A surface that mixes long, charged side chains with exposed hydrophobic ones poses a double problem: a binder has to cover the nonpolar groups without leaving the charges buried and unpaired. The site here is such a surface, a mostly helical face of a calcium-binding domain from Hexamita inflata, and the binder is an antibody Fv.

Target: MPKYSIEQFENMFKEADVNKDHKISLPEIISYLLSKSMKVNEDRTKKYFAMFDKDQSQYLDIKEWVRLMEVLYGDE

Starting design: VH: QVQLVQSGAEVKKPGASVKVSCKAFGYNFTDYEIHWVRQAPGQGLEWVGWIDPSSGLANYAQKFQGRVTMTRDTSISTAYMELSRLRSDDTAVYYCARFEYLRAKLDIWGQGTMVTVSS VL: DIQMTQSPSSVSASVGDRVTIACRASESVFRFLNWYQQRPGKAPQLLIYAAKRLQSGVPSRFSGSGSGTDFTLTINSLQPEDFATYYCQQGLPYPLTFGGGTKLEIK

Folding the sequences together gives this model.
């Protein structure tokens, strides 16, 4: 069984998006992941955040978040 | 049925511009990115850029920066690619393709538009 | 930009043969690797996405494997309609990039 589904990653985004603005910043991502006791490599997270931030807004939308989470925590 | 239908073949002189259309059928046009990919005769596939039909945000491969513009008209579910200052090495078939972001795939392709640039 | 290298550039094979085509990425694309078939004069058609998942309507004789940087497309028991050019493509970040193609010809 895969550890996380796309739906689970989407639900995590909705939980992490406390202000309901449909976007999440890198500090918010790291804070959220640490609050869930997940293993965080900050340099790797920063690298792939920048890769998926396609408009260079300093935020990810829910689809970009799922892509990031699949890279960080998805099955190999 | 889900499909992308492109405008017809074009013959252009060097220095001219061309605008290719790509009309979407059978799905919600604004839910998917449209990517443009070209193929010169006998050559491989080359990514030109993409547009998000919902926002109009577009991005282009570096070699096309300054010469390509991608737009859309959501009222007729149509994407456009305009390439200016044409050169003979722009001779290619230009494809539009639908990109499903979450699965990272180009799942539906238009039939292609041949653009020939000759003097 | 992530560069995709395909090998071989061409292969000759007979109906019924098993063929394997390789694709290598210049850096990890994880599982975000697609395979396309292009018949002469036609648009490319998606065969496999996420390295190993078959697109709807694609025969089970096609299979994909790999993750990270090294990927393989396998065609078991070649059919006459399989003689075409095959492309790999990474779907991770933009720009999307394609391999140079592998032309599969009848022997």
């Amino acid at each position: 069984m895969p550890k996380y589904s796309i739906e689970q990653f989407e639900n995590m985004f909705k939980e992490a998006d406390v202000n309901k603005d449909h976007k999440i910043s890198l500090p918010e991502i790291i804070s959220y992941l640490l609050s869930k006791s997940m293993k965080v490599n900050e340099d790797r997270t920063k690298k792939y955040f920048a890769m998926f931030d396609k408009d260079q807004s300093q935020y990810l939308d829910i689809k970009e978040w799922v892509r990031l989470m699949e890279v960080l925590y998805g099955d190999e | 049925q889900v499909q992308l239908v492109q405008s017809g073949a074009e013959v252009k002189k060097p220095g001219a511009s061309v605008k290719v259309s790509c009309k979407a059928f059978g799905y919600n046009f604004t839910d998917y990115e449209i990517h443009w990919v070209r193929q010169a005769p006998g050559q491989g596939l080359e990514w030109v850029g993409w547009i998000d039909p919902s926002s109009g945000l577009a991005n282009y491969a570096q070699k096309f920066q300054g010469r390509v513009t991608m737009t859309r008209d959501t009222s007729i579910s149509t994407a456009y690619m305009e390439l200016s200052r044409l050169r003979s090495d722009d001779t290619a078939v230009y494809y539009c393709a639908r990109f499903e972001y979450l699965r990272a795939k180009l799942d539906i392709w238009g039939q292609g538009t041949m653009v020939t640039v000759s003097s | 930009d992530i560069q995709m290298t395909q090998s071989p550039s061409s292969v000759s094979a007979s109906v019924g043969d098993r063929v394997t085509i390789a694709c290598r990425a210049s850096e990890s694309v994880f599982r975000f690797l697609n395979w396309y078939q292009q018949r002469p004069g036609k648009a490319p058609q998606l065969l496999i996405y996420a390295a190993k998942r078959l697109q709807s309507g694609v025969p089970s004789r096609f299979s994909g494997s790999g993750s990270g940087t090294d990927f393989t497309l396998t065609i078991n028991s070649l059919q006459p309609e399989d003689f075409a050019t095959y492309y790999c493509q990474q779907g991770l970040p933009y720009p999307l990039t394609f391999g140079g193609g592998t032309k599969l010809e009848i022997k």

All structures and binding outcomes here are computed, and none has been measured. Binder residues are marked VH or VL, and unmarked residues belong to the target. Numbering is sequential along each chain and follows no antibody scheme. Each mutant is built on the baseline, the best design so far, and compared with it.

## VL G91Y + VL Y94Q

The binder bearing VL G91Y + VL Y94Q is predicted to fall far short of the baseline. In the starting CDR-L3, VL G91 makes a backbone hydrogen bond to R67, and VL Y94 rests against K54. The mutant cannot be placed reliably on the target, so its contacts are unknown and neither mutation can be blamed alone. Both are dropped.

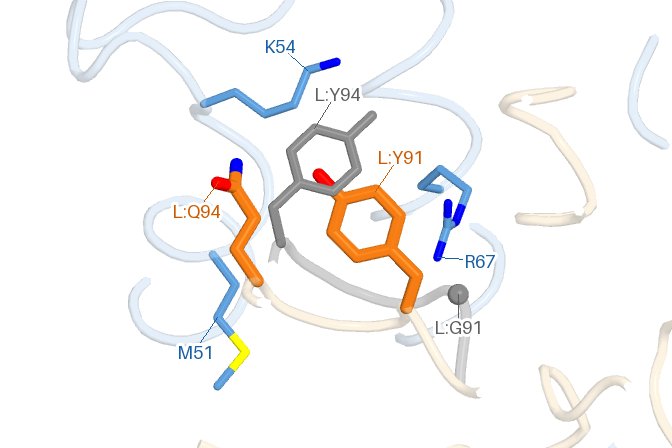
VL G91Y + VL Y94Q beside M51, K54 and R67, with old side chains in gray, new ones in orange and target residues in blue. Each close-up shows one of several predicted models, with close polar atoms joined by dashes; the text counts only contacts that most of the models share.

## VH F99E

For VH F99E, the model expects binding to fall sharply. VH F99, in CDR-H3, only grazes R67. A glutamate could in principle pair with that arginine, but no dependable binding geometry emerges. So slight a contact does not explain the loss; the ring may instead support the loop's shape. Phenylalanine stays.

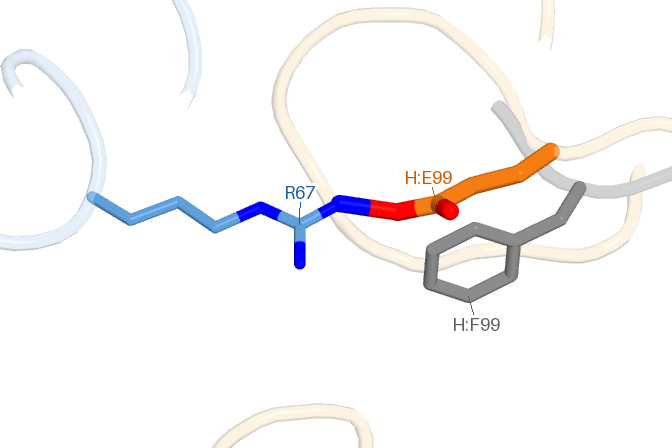
VH F99E beside target R67.

## VH F99D

For VH F99D, predicted binding shows a large loss relative to the baseline. The shorter acid replaces the same light touch on R67 and also leaves the complex uncertain. Two acids faring alike suggests that the trouble is the missing ring or the added charge, more than reach. The baseline is unchanged.

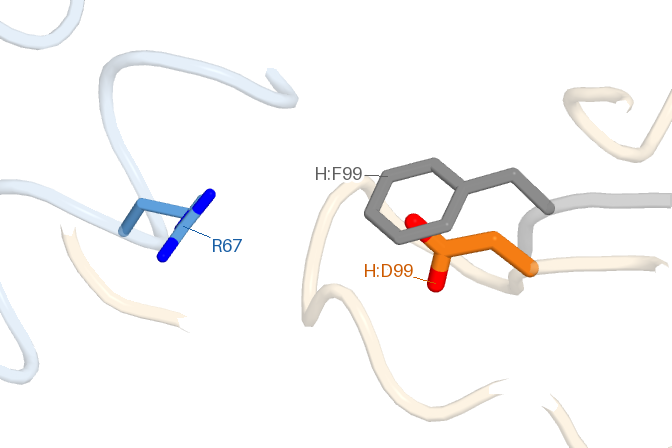
VH F99D beside target R67.

## VL F30S

With VL F30S, predicted affinity is maintained. VL F30, in CDR-L1, lies against R44, Y48 and V71, whereas serine finds no lasting partner. VL F32 picks up V71, and VL L92 loses M51. The ring at VL 30 appears dispensable, perhaps because its neighbor partly covers for it. With no gain, the mutation is not kept.

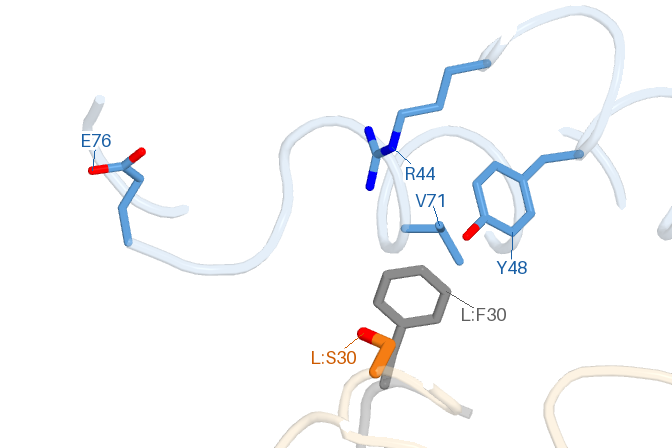
VL F30S with target R44, Y48, V71 and E76.

## VL G91W

The binder bearing VL G91W is predicted to underperform the baseline. Glycine offers its backbone hydrogen bond to R67, while the tryptophan mutant has no trustworthy placement. Together with the earlier tyrosine, this suggests there is little room for a bulky ring where the loop approaches the arginine. Glycine stays.

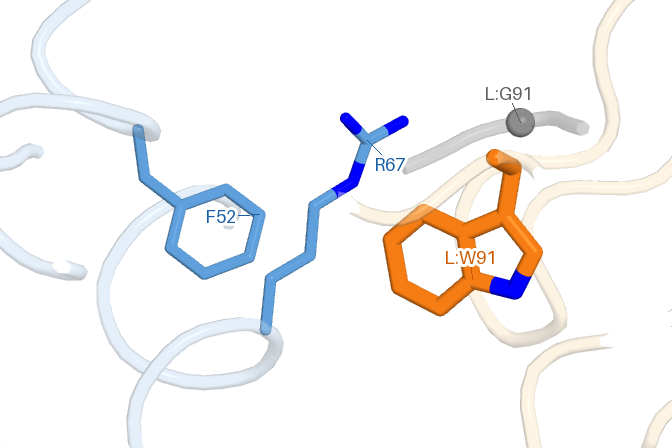
VL G91W near target F52 and R67.

## VH E33D + VH Y101F

With VH E33D + VH Y101F included, the binder is expected to outbind the baseline. In CDR-H1, the shorter VH D33 keeps the salt bridge to K54. In CDR-H3, VH F101 keeps the tyrosine's packing against K63, E64 and R67, and its backbone hydrogen bond to R67.

Elsewhere, VH D52 gains a salt bridge to K54 and VL P93 meets F52, while VL Y94 leaves K54. Fuller pairing of the lysine's charge may help, as may shedding a hydroxyl that is costly to bury, but the effects cannot be separated. Both mutations enter the baseline.

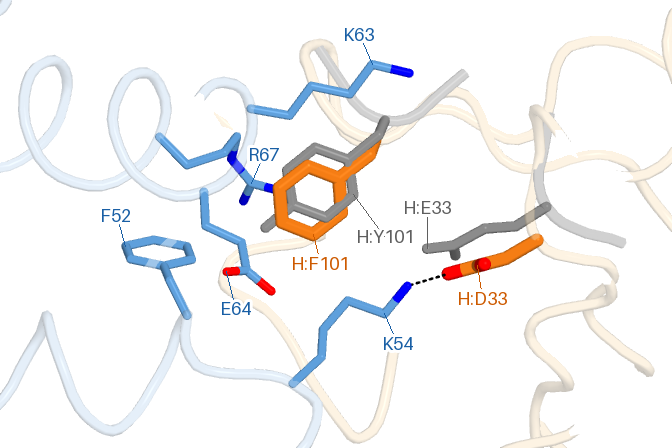
VH E33D + VH Y101F with target F52, K54, K63, E64 and R67.

## VH F101L + VH R103N + VL F32L

For VH F101L + VH R103N + VL F32L, the model expects binding to drop steeply. In the baseline, VH F101 lies across K63, E64 and R67, VL F32 covers R67 and V71, and VH R103 just brushes I6. The mutant's position is too uncertain to assign contacts. Removing both rings around R67 is a plausible cause, though no mutation is isolated. None is kept.

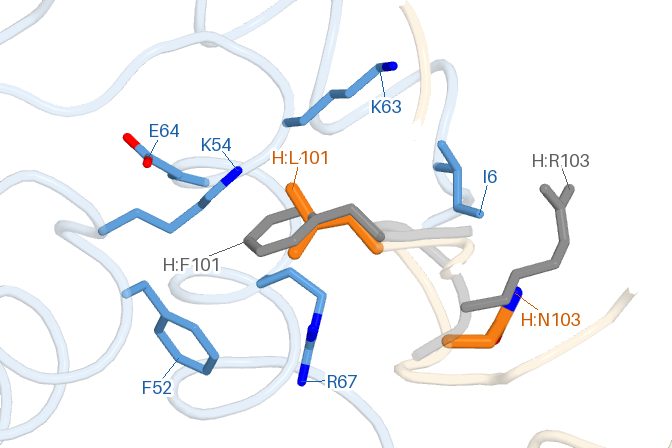
VH F101L + VH R103N, laid onto the baseline's pose, with target I6, F52, K54, K63, E64 and R67.

## VH L102I

Modelled binding of VH L102I shows a gain over the baseline. This CDR-H3 leucine touches K63 and V66, and the isoleucine touches K63 and I6. Moving the branch closer to the backbone preserves size and hydrophobicity, so the benefit probably comes from a better fit against the helices. The mutation is carried forward.

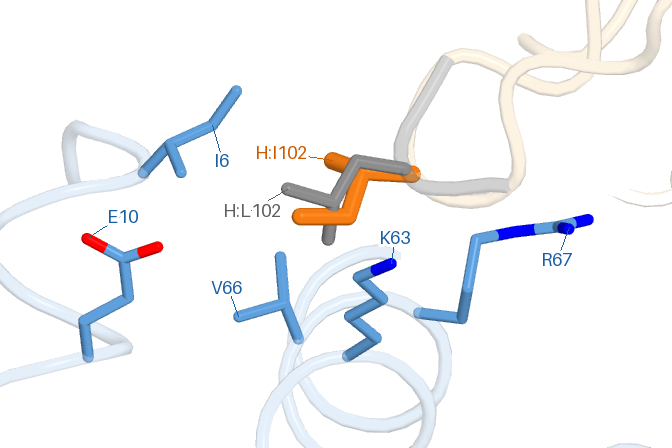
VH L102I among target I6, E10, K63, V66 and R67.

## VH D33G + VH F101M

With VH D33G + VH F101M, predicted affinity is much worse. Glycine gives up the salt bridge to K54. Methionine retains the backbone hydrogen bond to R67 but loses the ring's packing on K54, K63, E64 and R67.

The binder also shifts: VH W50 and VH D52 release K54, and VH L57 leaves D55. New contacts, from VH I102 to E10 and from VH R103 to I6 and E10, evidently do not compensate. Either mutation could drive the loss, and both are discarded.

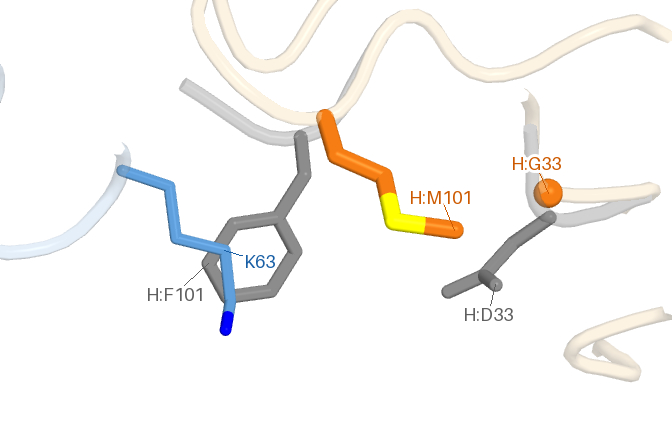
VH D33G + VH F101M near target K63, with the old binder laid onto the new pose.

## VH D33E + VH K105R

The binder bearing VH D33E + VH K105R is predicted to perform like the baseline. Either acid at VH 33 pairs with K54, and neither base at VH 105 holds on to the target. VL Y94 regains K54 while VL P93 loses M51. The acid's length seems to matter little here, which hints that VH Y101F contributes to the earlier paired gain. The baseline stands.

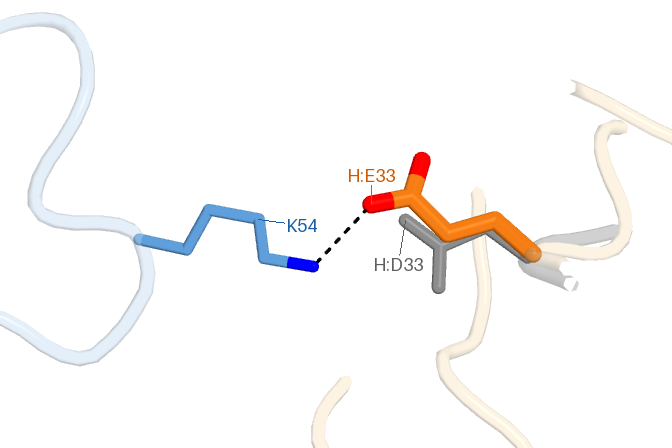
VH D33E beside target K54.

## VH S54K

With VH S54K included, the binder is expected to track the baseline closely. Neither serine nor lysine at this CDR-H2 position makes a persistent target contact, which probably explains why the added charge is tolerated. Serine is retained.

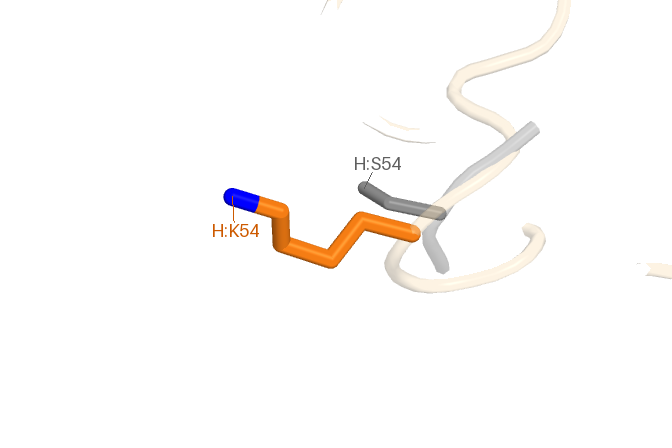
VH S54K, with no target residue close enough to draw.

## VL F32D

For VL F32D, the model expects binding to fall a long way. The aspartate trades the ring's packing on R67 for a salt bridge to it, and VL G91 loses its backbone hydrogen bond to the same arginine. VH F101 gains F52, and VH R103 reaches I6 and pairs with E70, without rescuing the result. R67 seems better served by a ring and a backbone partner than by a carboxylate that must shed water to bind. The mutation is rejected.

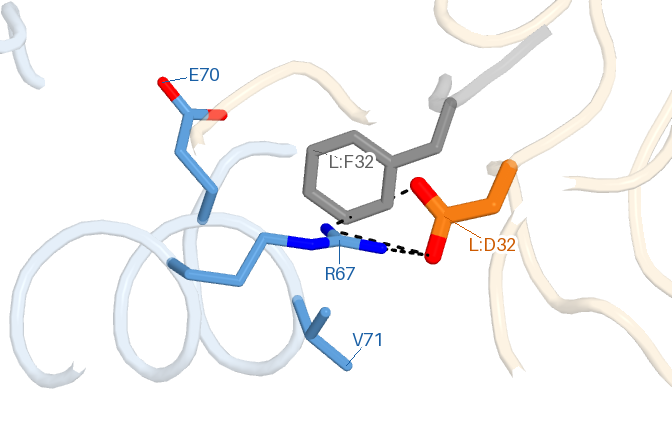
VL F32D with target R67, E70 and V71.

## VH D52E + VH A58T + VL F30I

For VH D52E + VH A58T + VL F30I, computed binding comes out ahead of the baseline. The longer acid at VH 52 keeps its salt bridge to K54, and VH 58 has no stable target contact before or after. VL I30 holds Y48 and V71 but gives up R44.

Nearby, VH L57 settles against K54 and VL R31 gains a hydrogen bond to the E70 backbone, while VL F32 loses R67. The gain may lie in these small adjustments, but no single mutation can claim it. All three join the baseline.

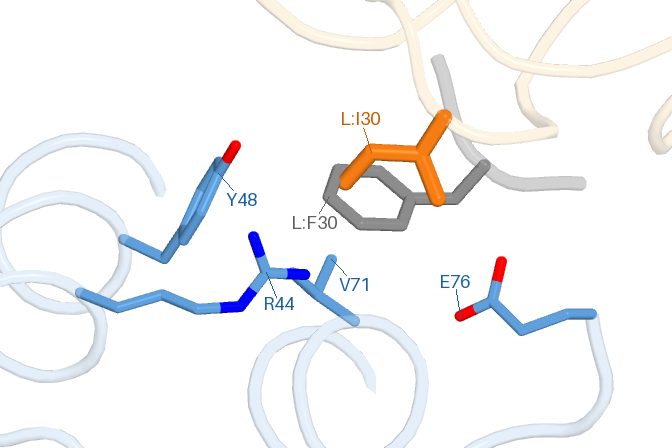
VL F30I with target R44, Y48, V71 and E76.

## VH E100D

With VH E100D, predicted affinity improves. Neither acid at this CDR-H3 position engages the target steadily, and the only contact change is a lost hydrogen bond from VL R31 to the D75 backbone. The contacts do not explain the gain, though an effect on the loop carrying VH F101 is possible. The mutation is kept.

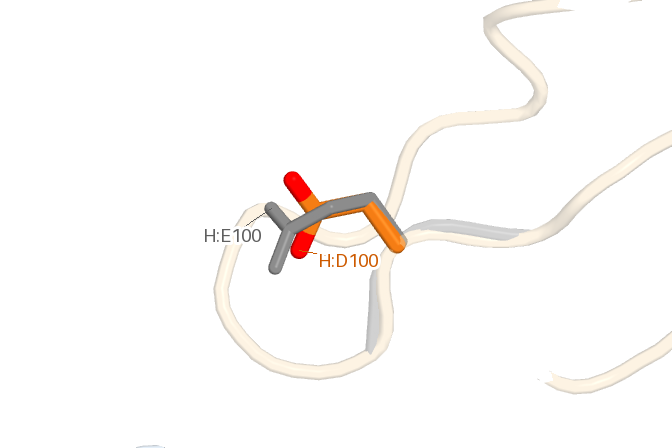
VH E100D, with no target residue near enough to show.

## VH D31E

The binder bearing VH D31E is predicted to match the baseline. This CDR-H1 residue makes a backbone hydrogen bond to K63 in both forms, so side-chain length plausibly has little effect. Aspartate stays.

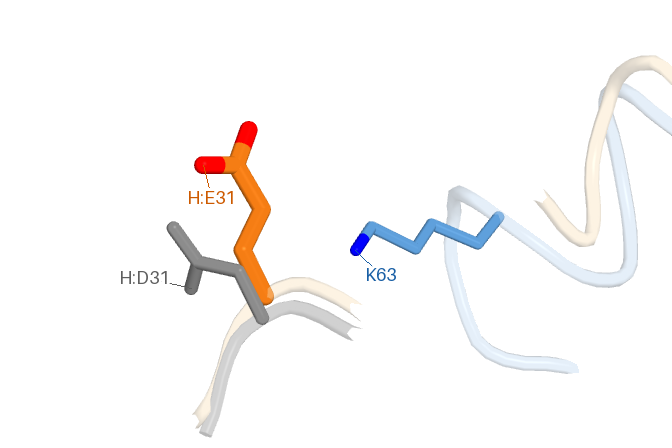
VH D31E beside target K63.

## The resulting design

Best design overall: VH: QVQLVQSGAEVKKPGASVKVSCKAFGYNFTDYDIHWVRQAPGQGLEWVGWIEPSSGLTNYAQKFQGRVTMTRDTSISTAYMELSRLRSDDTAVYYCARFDFIRAKLDIWGQGTMVTVSS VL: DIQMTQSPSSVSASVGDRVTIACRASESVIRFLNWYQQRPGKAPQLLIYAAKRLQSGVPSRFSGSGSGTDFTLTINSLQPEDFATYYCQQGLPYPLTFGGGTKLEIK

It carries VH E33D + VH D52E + VH A58T + VH E100D + VH Y101F + VH L102I + VL F30I. It is predicted to bind far better than the starting design, and its interface is modelled with confidence.

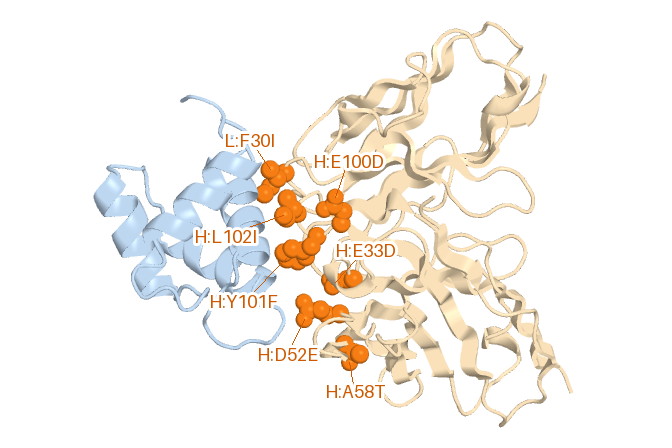
The final complex, with the target in pale blue, the binder in pale orange and side chains that differ from the start as orange spheres.

## What the target wants

The predictions favor different treatment for two of the target's positive residues. The loop residue K54 suits acids at VH 33 and VH 52, with VH W50 and VH L57 packed alongside; either acid serves at VH 33. The helical R67 suits aromatic cover from VH F101 and VL F32, which touches it again in the final model, plus backbone hydrogen bonds from VH F101 and VL G91.

Around these, the predictions favor aliphatic packing: VH I102 against I6, K63 and V66, VL L92 against Y48, M51 and F52, and VL P93 against M51. VL 30 is tolerant and ends as an isoleucine on V71, beside the salt bridge from VL R31 to E70. Aspartate is preferred to glutamate at VH 100, despite having no steady contact.

They disfavor acids at VH 99 or VL 32, however inviting R67 looks, and bulky rings at VL 91. Replacing the VH 101 ring with leucine or methionine, or removing the VH 33 acid, also looks risky, although that evidence comes only from combined mutations.